The binder covered a surface of NADH dehydrogenase [ubiquinone] 1 alpha subcomplex assembly factor 3 from Phytophthora that was made up of several largely nonpolar strands, a neighboring helix and the loop following that helix. The binder itself was a helical minibinder of 79 residues. All structures and outcomes described here were computed from models of the interface, and none was measured.

Target sequence: MLNGTAKVSITEYDEGGFVINNVNMRGGVALFSEIAMLWKPKRMEDITSEHLAVFTVANPPIEILILGCGERISHTLDPKLKEMLKVNGIVVEYLDTVNACATFNILNAEDRRVAAALLPYDPNAAPDVLEPSS

Starting binder sequence: MLTPKERRKKIKELLKVAKEYDKADKEGASEEELKKYKEEIIQLLVELGLMQKDKKEEYMKIIPDYVSMLISEQAQINN

Structure prediction before any mutation:
């Protein structure tokens, strides 16, 4: 059930970002059931433990992290990052960003314990996330 | 169990403290002053039900990145 209540839902996307609950977000995004935030990584190789730590502390606890890998899945997380998530009870599901959007919407609407870490479809079309305008 | 009004007020307070932290950090505030802000931000996140109560040490490590994400004008915390 898509909502007018509080659930985060991705309604549109393009090469460099996403429209989430009617807010245009440019770049990668970290999504939870009730929070949508810009997320710094543009490419799989940019992802660090600091970028992933937010998912390990989230409430309610996350069981599935949907990782949107951009246009295509070319590789997976460094094994130490995957293990960091696993010891916190989190399994990573790798999808291209387009399929990741649909999957997150479905699982989040079903009240599953899911979060999403979505890289932009095309890292070259996305601005640097969290850069000050100055 | 916050009412919608209480939730909006606490989200506003969280964003205010996050912006104060960011300003203090950029102005070179002491580690002790910054820790005070981090603890306040963590408490607000827990009261909002957005972070797990028993993981305060882990929160302290992520606050700089979390604040950067949170104070972006595009970020959303649903009411």
């Amino acid at each position: 059930m898509l909502n007018g209540t509080a659930k985060v839902s991705i309604t549109e996307y393009d090469e460099g970002g996403f429209v989430i609950n009617n807010v245009n977000m440019r770049g990668g995004v970290a999504l939870f059931s009730e929070i949508a935030m810009l997320w710094k990584p543009k490419r799989m190789e940019d992802i660090t433990s600091e970028h992933l730590a937010v998912f390990t502390v989230a409430n309610p606890p996350i069981e599935i992290l949907i990782l949107g890998c951009g246009e295509r899945i070319s590789h997976t997380l460094d094994p130490k990052l995957k293990e960091m998530l696993k010891v916190n009870g989190i399994v990573v599901e790798y999808l291209d960003t387009v399929n990741a959007c649909a999957t997150f919407n479905i699982l989040n609407a079903e009240d599953r314990r899911v979060a999403a870490a979505l890289l932009p479809y095309d890292p070259n079309a996305a601005p640097d996330v969290l850069e000050p305008s100055s | 169990m916050l009412t919608p009004k209480e939730r909006r007020k606490k989200i506003k307070e969280l964003l205010k403290v996050a912006k104060e932290y960011d300003k203090a950090d950029k102005e070179g505030a002491s580690e002790e002053e910054l820790k005070k802000y981090k603890e306040e931000i963590i408490q607000l996140l827990v009261e909002l039900g957005l972070m797990q109560k028993d993981k305060k040490e882990e929160y302290m490590k992520i606050i700089p990145d979390y604040v950067s994400m949170l104070i972006s004008e595009q970020a959303q915390i649903n009411n």

In the starting model, the binder's loop from G49 to K55 lay against target T56 to N59, with binder L50 reaching target I35. Y66 and M69, in the binder's third helix, covered target M37 and V54. The binder's tail made backbone hydrogen bonds with target A36 and E34, and the latter also formed a salt bridge with binder R7. Each variant was compared with its parent sequence, the best design up to that point.

## Variant 1: Q52N

The binder bearing Q52N was predicted to stick to the target about as well as the parent sequence. In the binder's loop, Q52 had rested against target V57 and N59 and hydrogen-bonded to the backbone of target V57 and A58. The shorter asparagine only grazed this site, which suggested that those contacts were dispensable. Q52 was retained.

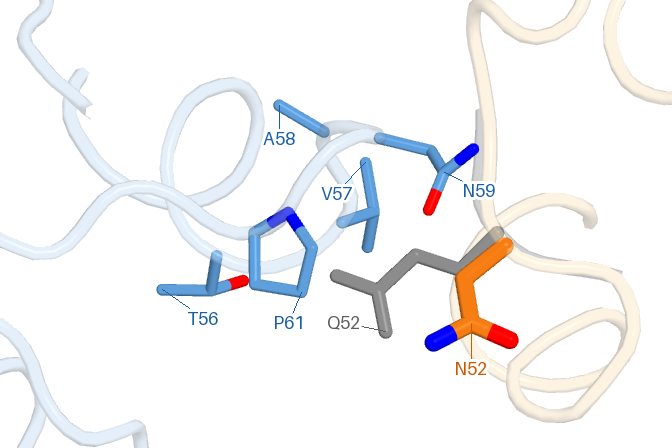
Q52N beside target T56 to N59 and P61, with the old side chain gray, the new one orange and target residues blue. These views use one predicted model apiece and draw its polar contacts as dashes; a bond that most other predictions lack is treated as absent in the text.

## Variant 2: D25R/N78H

D25R/N78H was likely a large improvement, and both changes were carried forward. Binder position 25, in the first helix, had no steady target contact before or after. In the tail, H78 lost the asparagine's hydrogen bond to the backbone of target A6, kept its other contacts and added packing against target N21. The broader histidine ring may have fitted this site better, although neither change was tested alone.

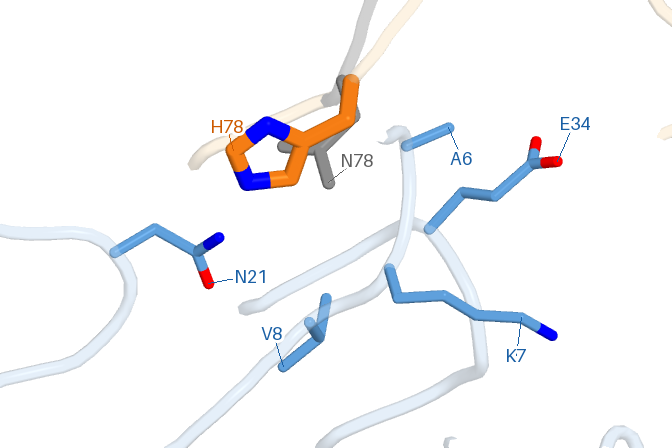
N78H with target A6, N21 and E34.

## Variant 3: L50I/Q76I

By the model's reckoning, L50I/Q76I was a far weaker binder than the parent sequence, and it was dropped. I50 preserved the loop's contacts with target I35 and N59. In the tail, I76 lay against target I20 but could not replace the glutamine's side-chain hydrogen bond to that residue's backbone. Either this loss or isoleucine's branching near the backbone at position 50 could have been responsible.

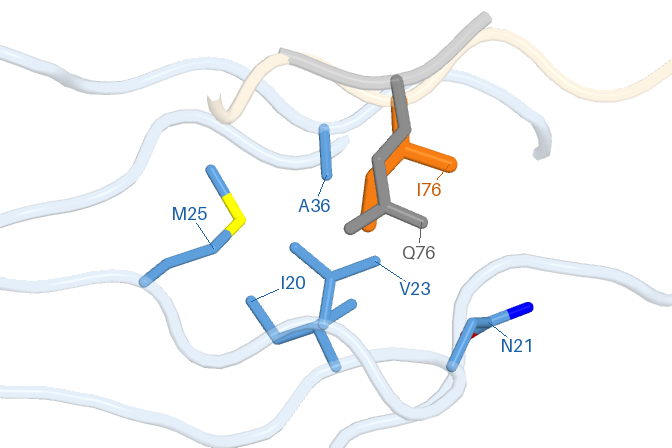
Q76I with target I20, V23 and A36.

## Variant 4: L50F

Given L50F, the binder was expected to bind the target far worse. F50 still met target I35 and N59, but the binder shifted, and its Q74 lost contact with target M25, R26 and L38. The larger ring was perhaps accommodated at the tail's expense. L50 stayed.

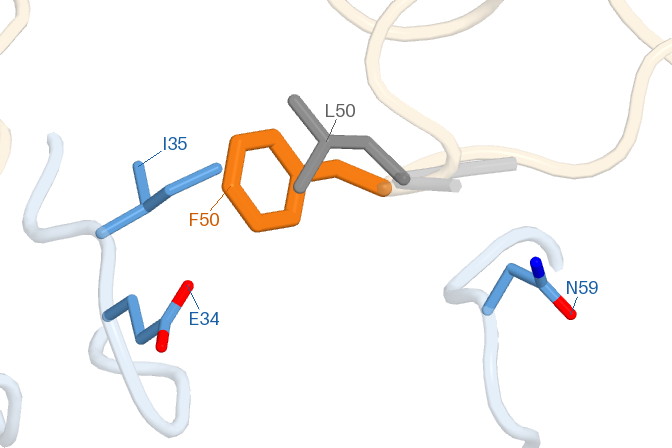
L50F with target E34, I35 and N59.

## Variant 5: L70K

The L70K variant, set against the parent sequence, was a far weaker binder in the prediction and was discarded. L70, in the third helix, had rested on target M37, whereas the lysine variant could not be placed reliably on the target. A charge probably suited this nonpolar patch poorly.

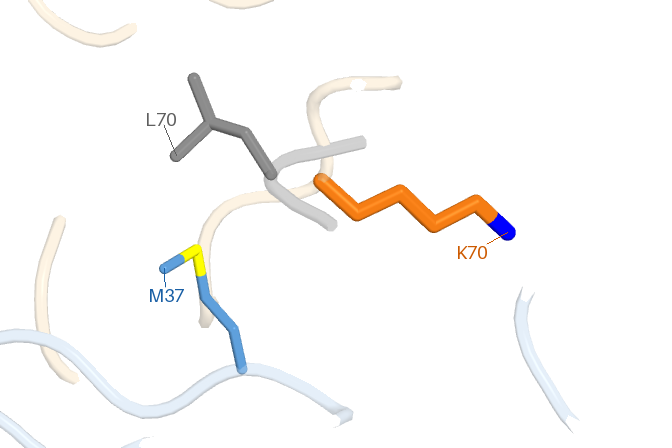
L70K laid onto the parent's pose, with target M37.

## Variant 6: A75I

The binder bearing A75I was predicted to hold the target far less well than the parent sequence. A75, in the tail, had sat against target M37, and isoleucine left the binding arrangement uncertain. There may have been too little room for a branched side chain, and the alanine was kept.

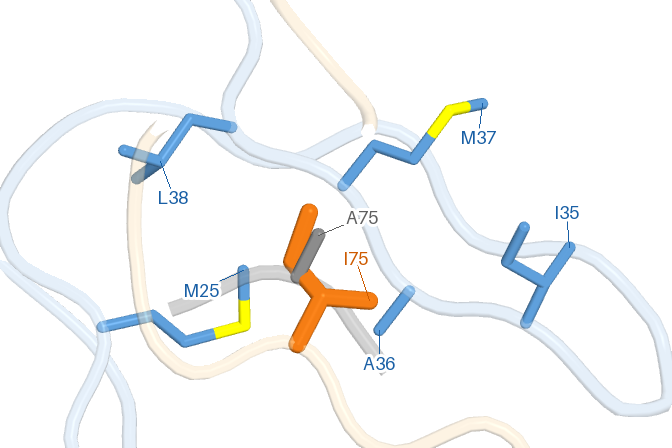
A75I with target M25 and I35 to L38.

## Variant 7: K26V

K26V was likely a large setback and was not adopted. K26, in the first helix, had only brushed target S133. Valine made no steady contact, and the binder took up a different position. The local contacts did not explain so large an effect.

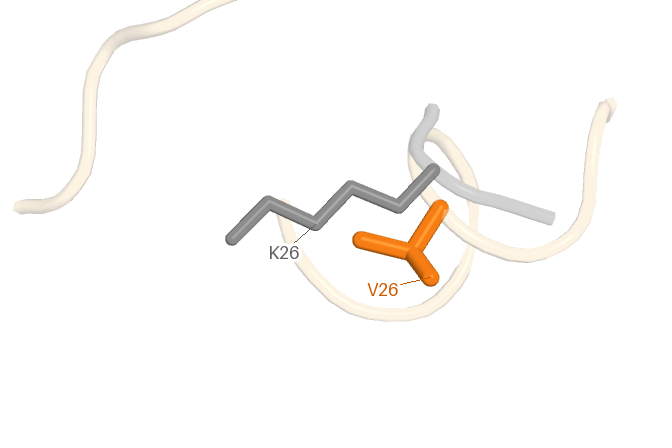
K26V, with the parent binder laid onto the new pose and no target residue close enough to draw.

## Variant 8: Q52R

By the model's reckoning, Q52R was about as good a binder as the parent sequence, which was retained. Arginine gave up the glutamine's hydrogen bonds to target T56, V57 and A58 but lay along target V57 to N59 and P61. As with Q52N, hydrogen bonding from this loop position appeared to matter little.

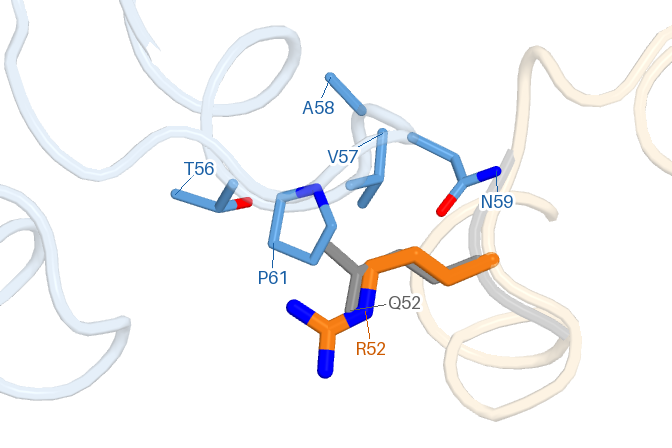
Q52R with target T56 to N59 and P61.

## Variant 9: L70V

Given L70V, the binder was expected to bind far worse, so L70 stayed. The binder settled differently, with residue 70 leaving target M37 for target V23, M25 and the backbone of A36, a site the tail had occupied. Together with L70K, this suggested that the position needed leucine's reach as well as its nonpolar character.

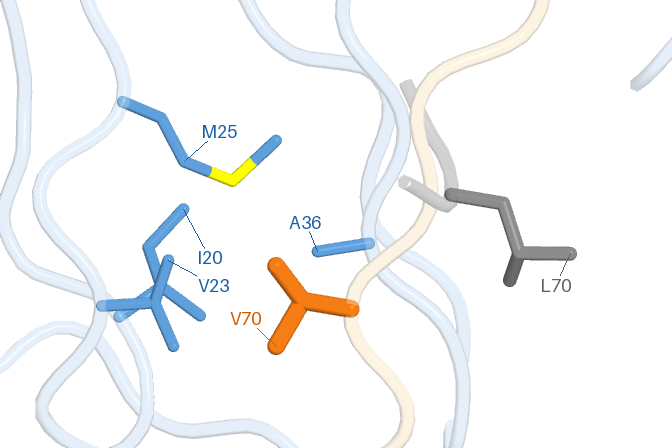
L70V with target I20, V23, M25 and A36, the parent binder laid onto the new pose.

## Variant 10: D65L

The D65L variant, set against the parent sequence, was a stronger binder in the prediction and was carried forward. D65, in the third helix, had made no lasting target contact, whereas leucine packed against target E50 and H51. The change plausibly helped both by covering more surface and by removing a negative charge near the target's glutamate.

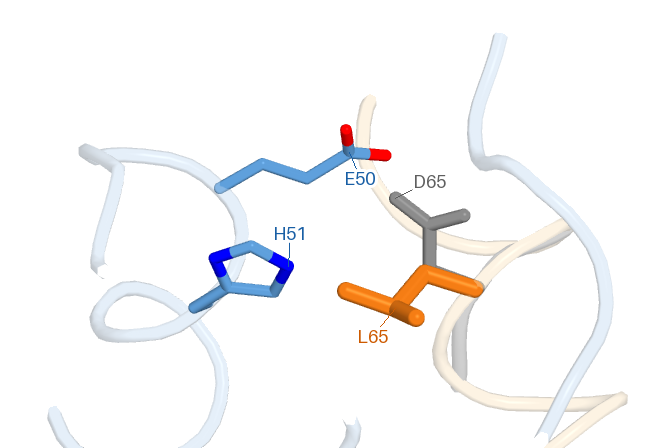
D65L with target E50 and H51.

## Variant 11: S68W

The binder bearing S68W was predicted to stick far worse than the parent sequence and was set aside. S68, in the third helix, had lightly touched target L130. With tryptophan, no dependable arrangement of the complex emerged, possibly because the bulky indole crowded this edge of the interface.

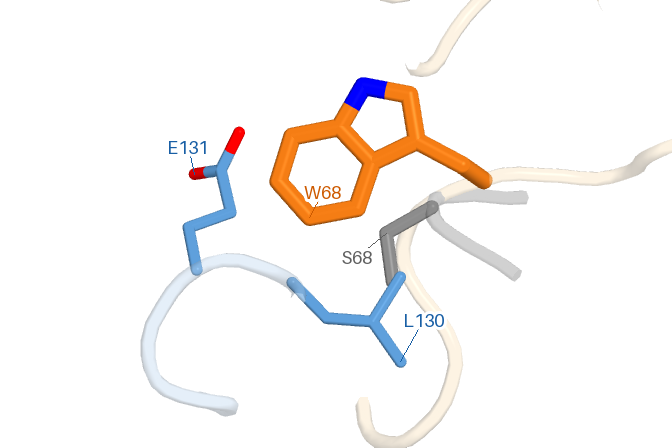
S68W laid onto the parent's pose, with target L130 and E131.

## Variant 12: G49I/L65P

G49I/L65P was likely a major setback, and neither change was kept. The backbone of binder G49 had hydrogen-bonded to target N59, and binder L65 had covered target E50 and H51, but the variant had no well-defined placement. Isoleucine may have restricted a loop shape that glycine allowed, and proline may have disrupted the third helix. Their effects could not be separated.

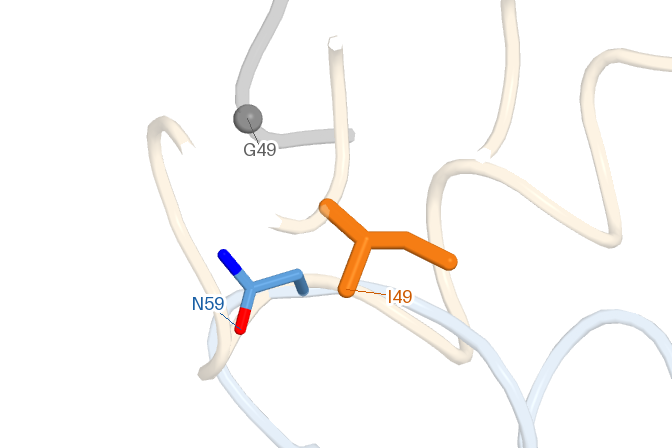
G49I laid onto the parent's pose, with target N59.

## Variant 13: M51W/N79W

By the model's reckoning, M51W/N79W roughly matched the parent sequence, which remained in place. W51 turned a glancing loop contact with target V57 into packing, while binder K55 lost its own packing there. At the tail's end, residue 79 went from skimming target G4 and T5 to skimming target A6. The added bulk seemed mostly to redistribute contacts.

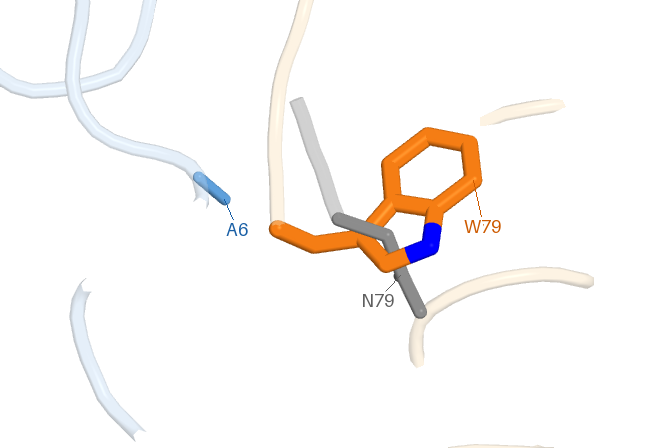
N79W with target A6.

## Variant 14: Y59M

Given Y59M, the binder was expected to bind the target better, and the change was carried forward. Both side chains reached from the third helix to target V57, and binder Q52 no longer packed against that valine afterward. Flexible methionine may have fitted more easily than the rigid ring, but no new contact accounted for the gain.

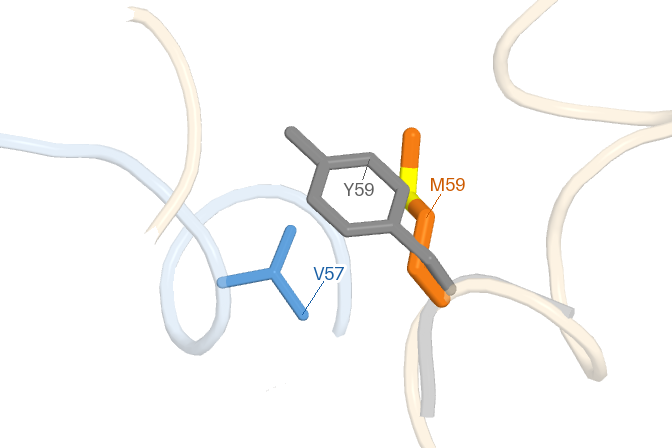
Y59M with target V57.

## Variant 15: K61Y/A75I

The K61Y/A75I variant, set against the parent sequence, was computed to be a far weaker binder and was dropped. Binder K61 had grazed target E50, and binder A75 had grazed target A36 and M37; neither replacement held a steady contact. The binder shifted, its first helix meeting target L2 and G4 while its Q76 lost hydrogen bonds to target I20 and A36. Since A75I alone had fared badly, it was the likelier cause, though K61Y may have contributed.

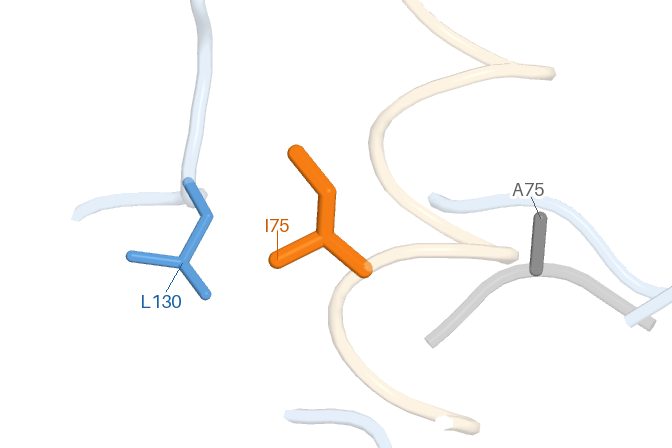
A75I with target L130, the parent binder laid onto the new pose.

## Variant 16: R25E/H78I

The binder bearing R25E/H78I was predicted to stick about as well as the parent sequence and was not adopted. Binder position 25 still had no steady target contact after the charge reversal. I78 preserved the histidine's contacts with target N21 and E34, including the backbone hydrogen bond, and also lay against target A6. Packing at this site therefore seemed more relevant than histidine's particular chemistry.

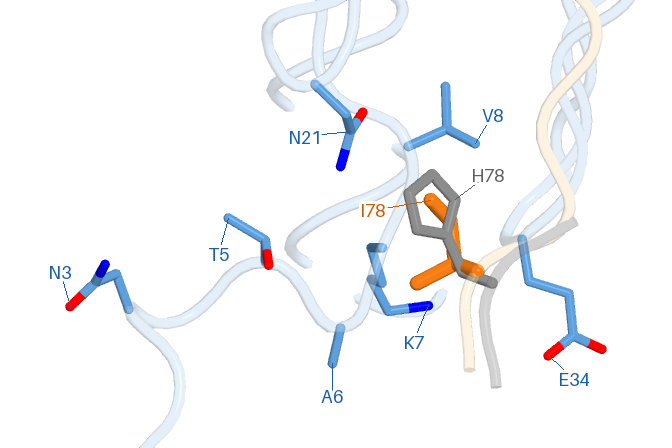
H78I with target A6, N21 and E34.

## The final design and the target's preferences

The best design overall was variant 14, which carried D25R/Y59M/D65L/N78H. It had a confidently modelled interface and was predicted to bind far better than the starting binder.

Final binder sequence: MLTPKERRKKIKELLKVAKEYDKARKEGASEEELKKYKEEIIQLLVELGLMQKDKKEEMMKIIPLYVSMLISEQAQIHN

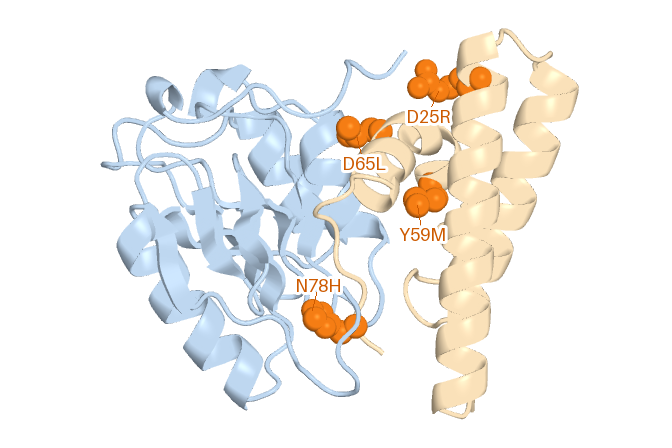
The whole final complex, with the target pale blue, the binder pale orange and side chains that differ from the start as orange spheres.

The predictions favored a nonpolar face on the binder's third helix: methionine at 59 against target V57, leucine at 65 against target E50 and H51, and leucine at 70 against target M37. Binder I62, Y66 and M69 completed this face but were never varied. On either side, backbone hydrogen bonds joined binder G49 and L50 to target N59, and binder Q76 and H78 to target A36 and E34. The best-ranked designs kept glycine at 49, leucine at 50, alanine at 75 and glutamine at 76, with histidine or isoleucine at 78 reaching target N21.

Binder positions 25, 51, 52 and 79 tolerated the changes tried. The predictions disfavored added bulk at 50, 68 and 75, a charged or shorter side chain at 70, the G49I/L65P pair and, for unclear reasons, valine in place of K26.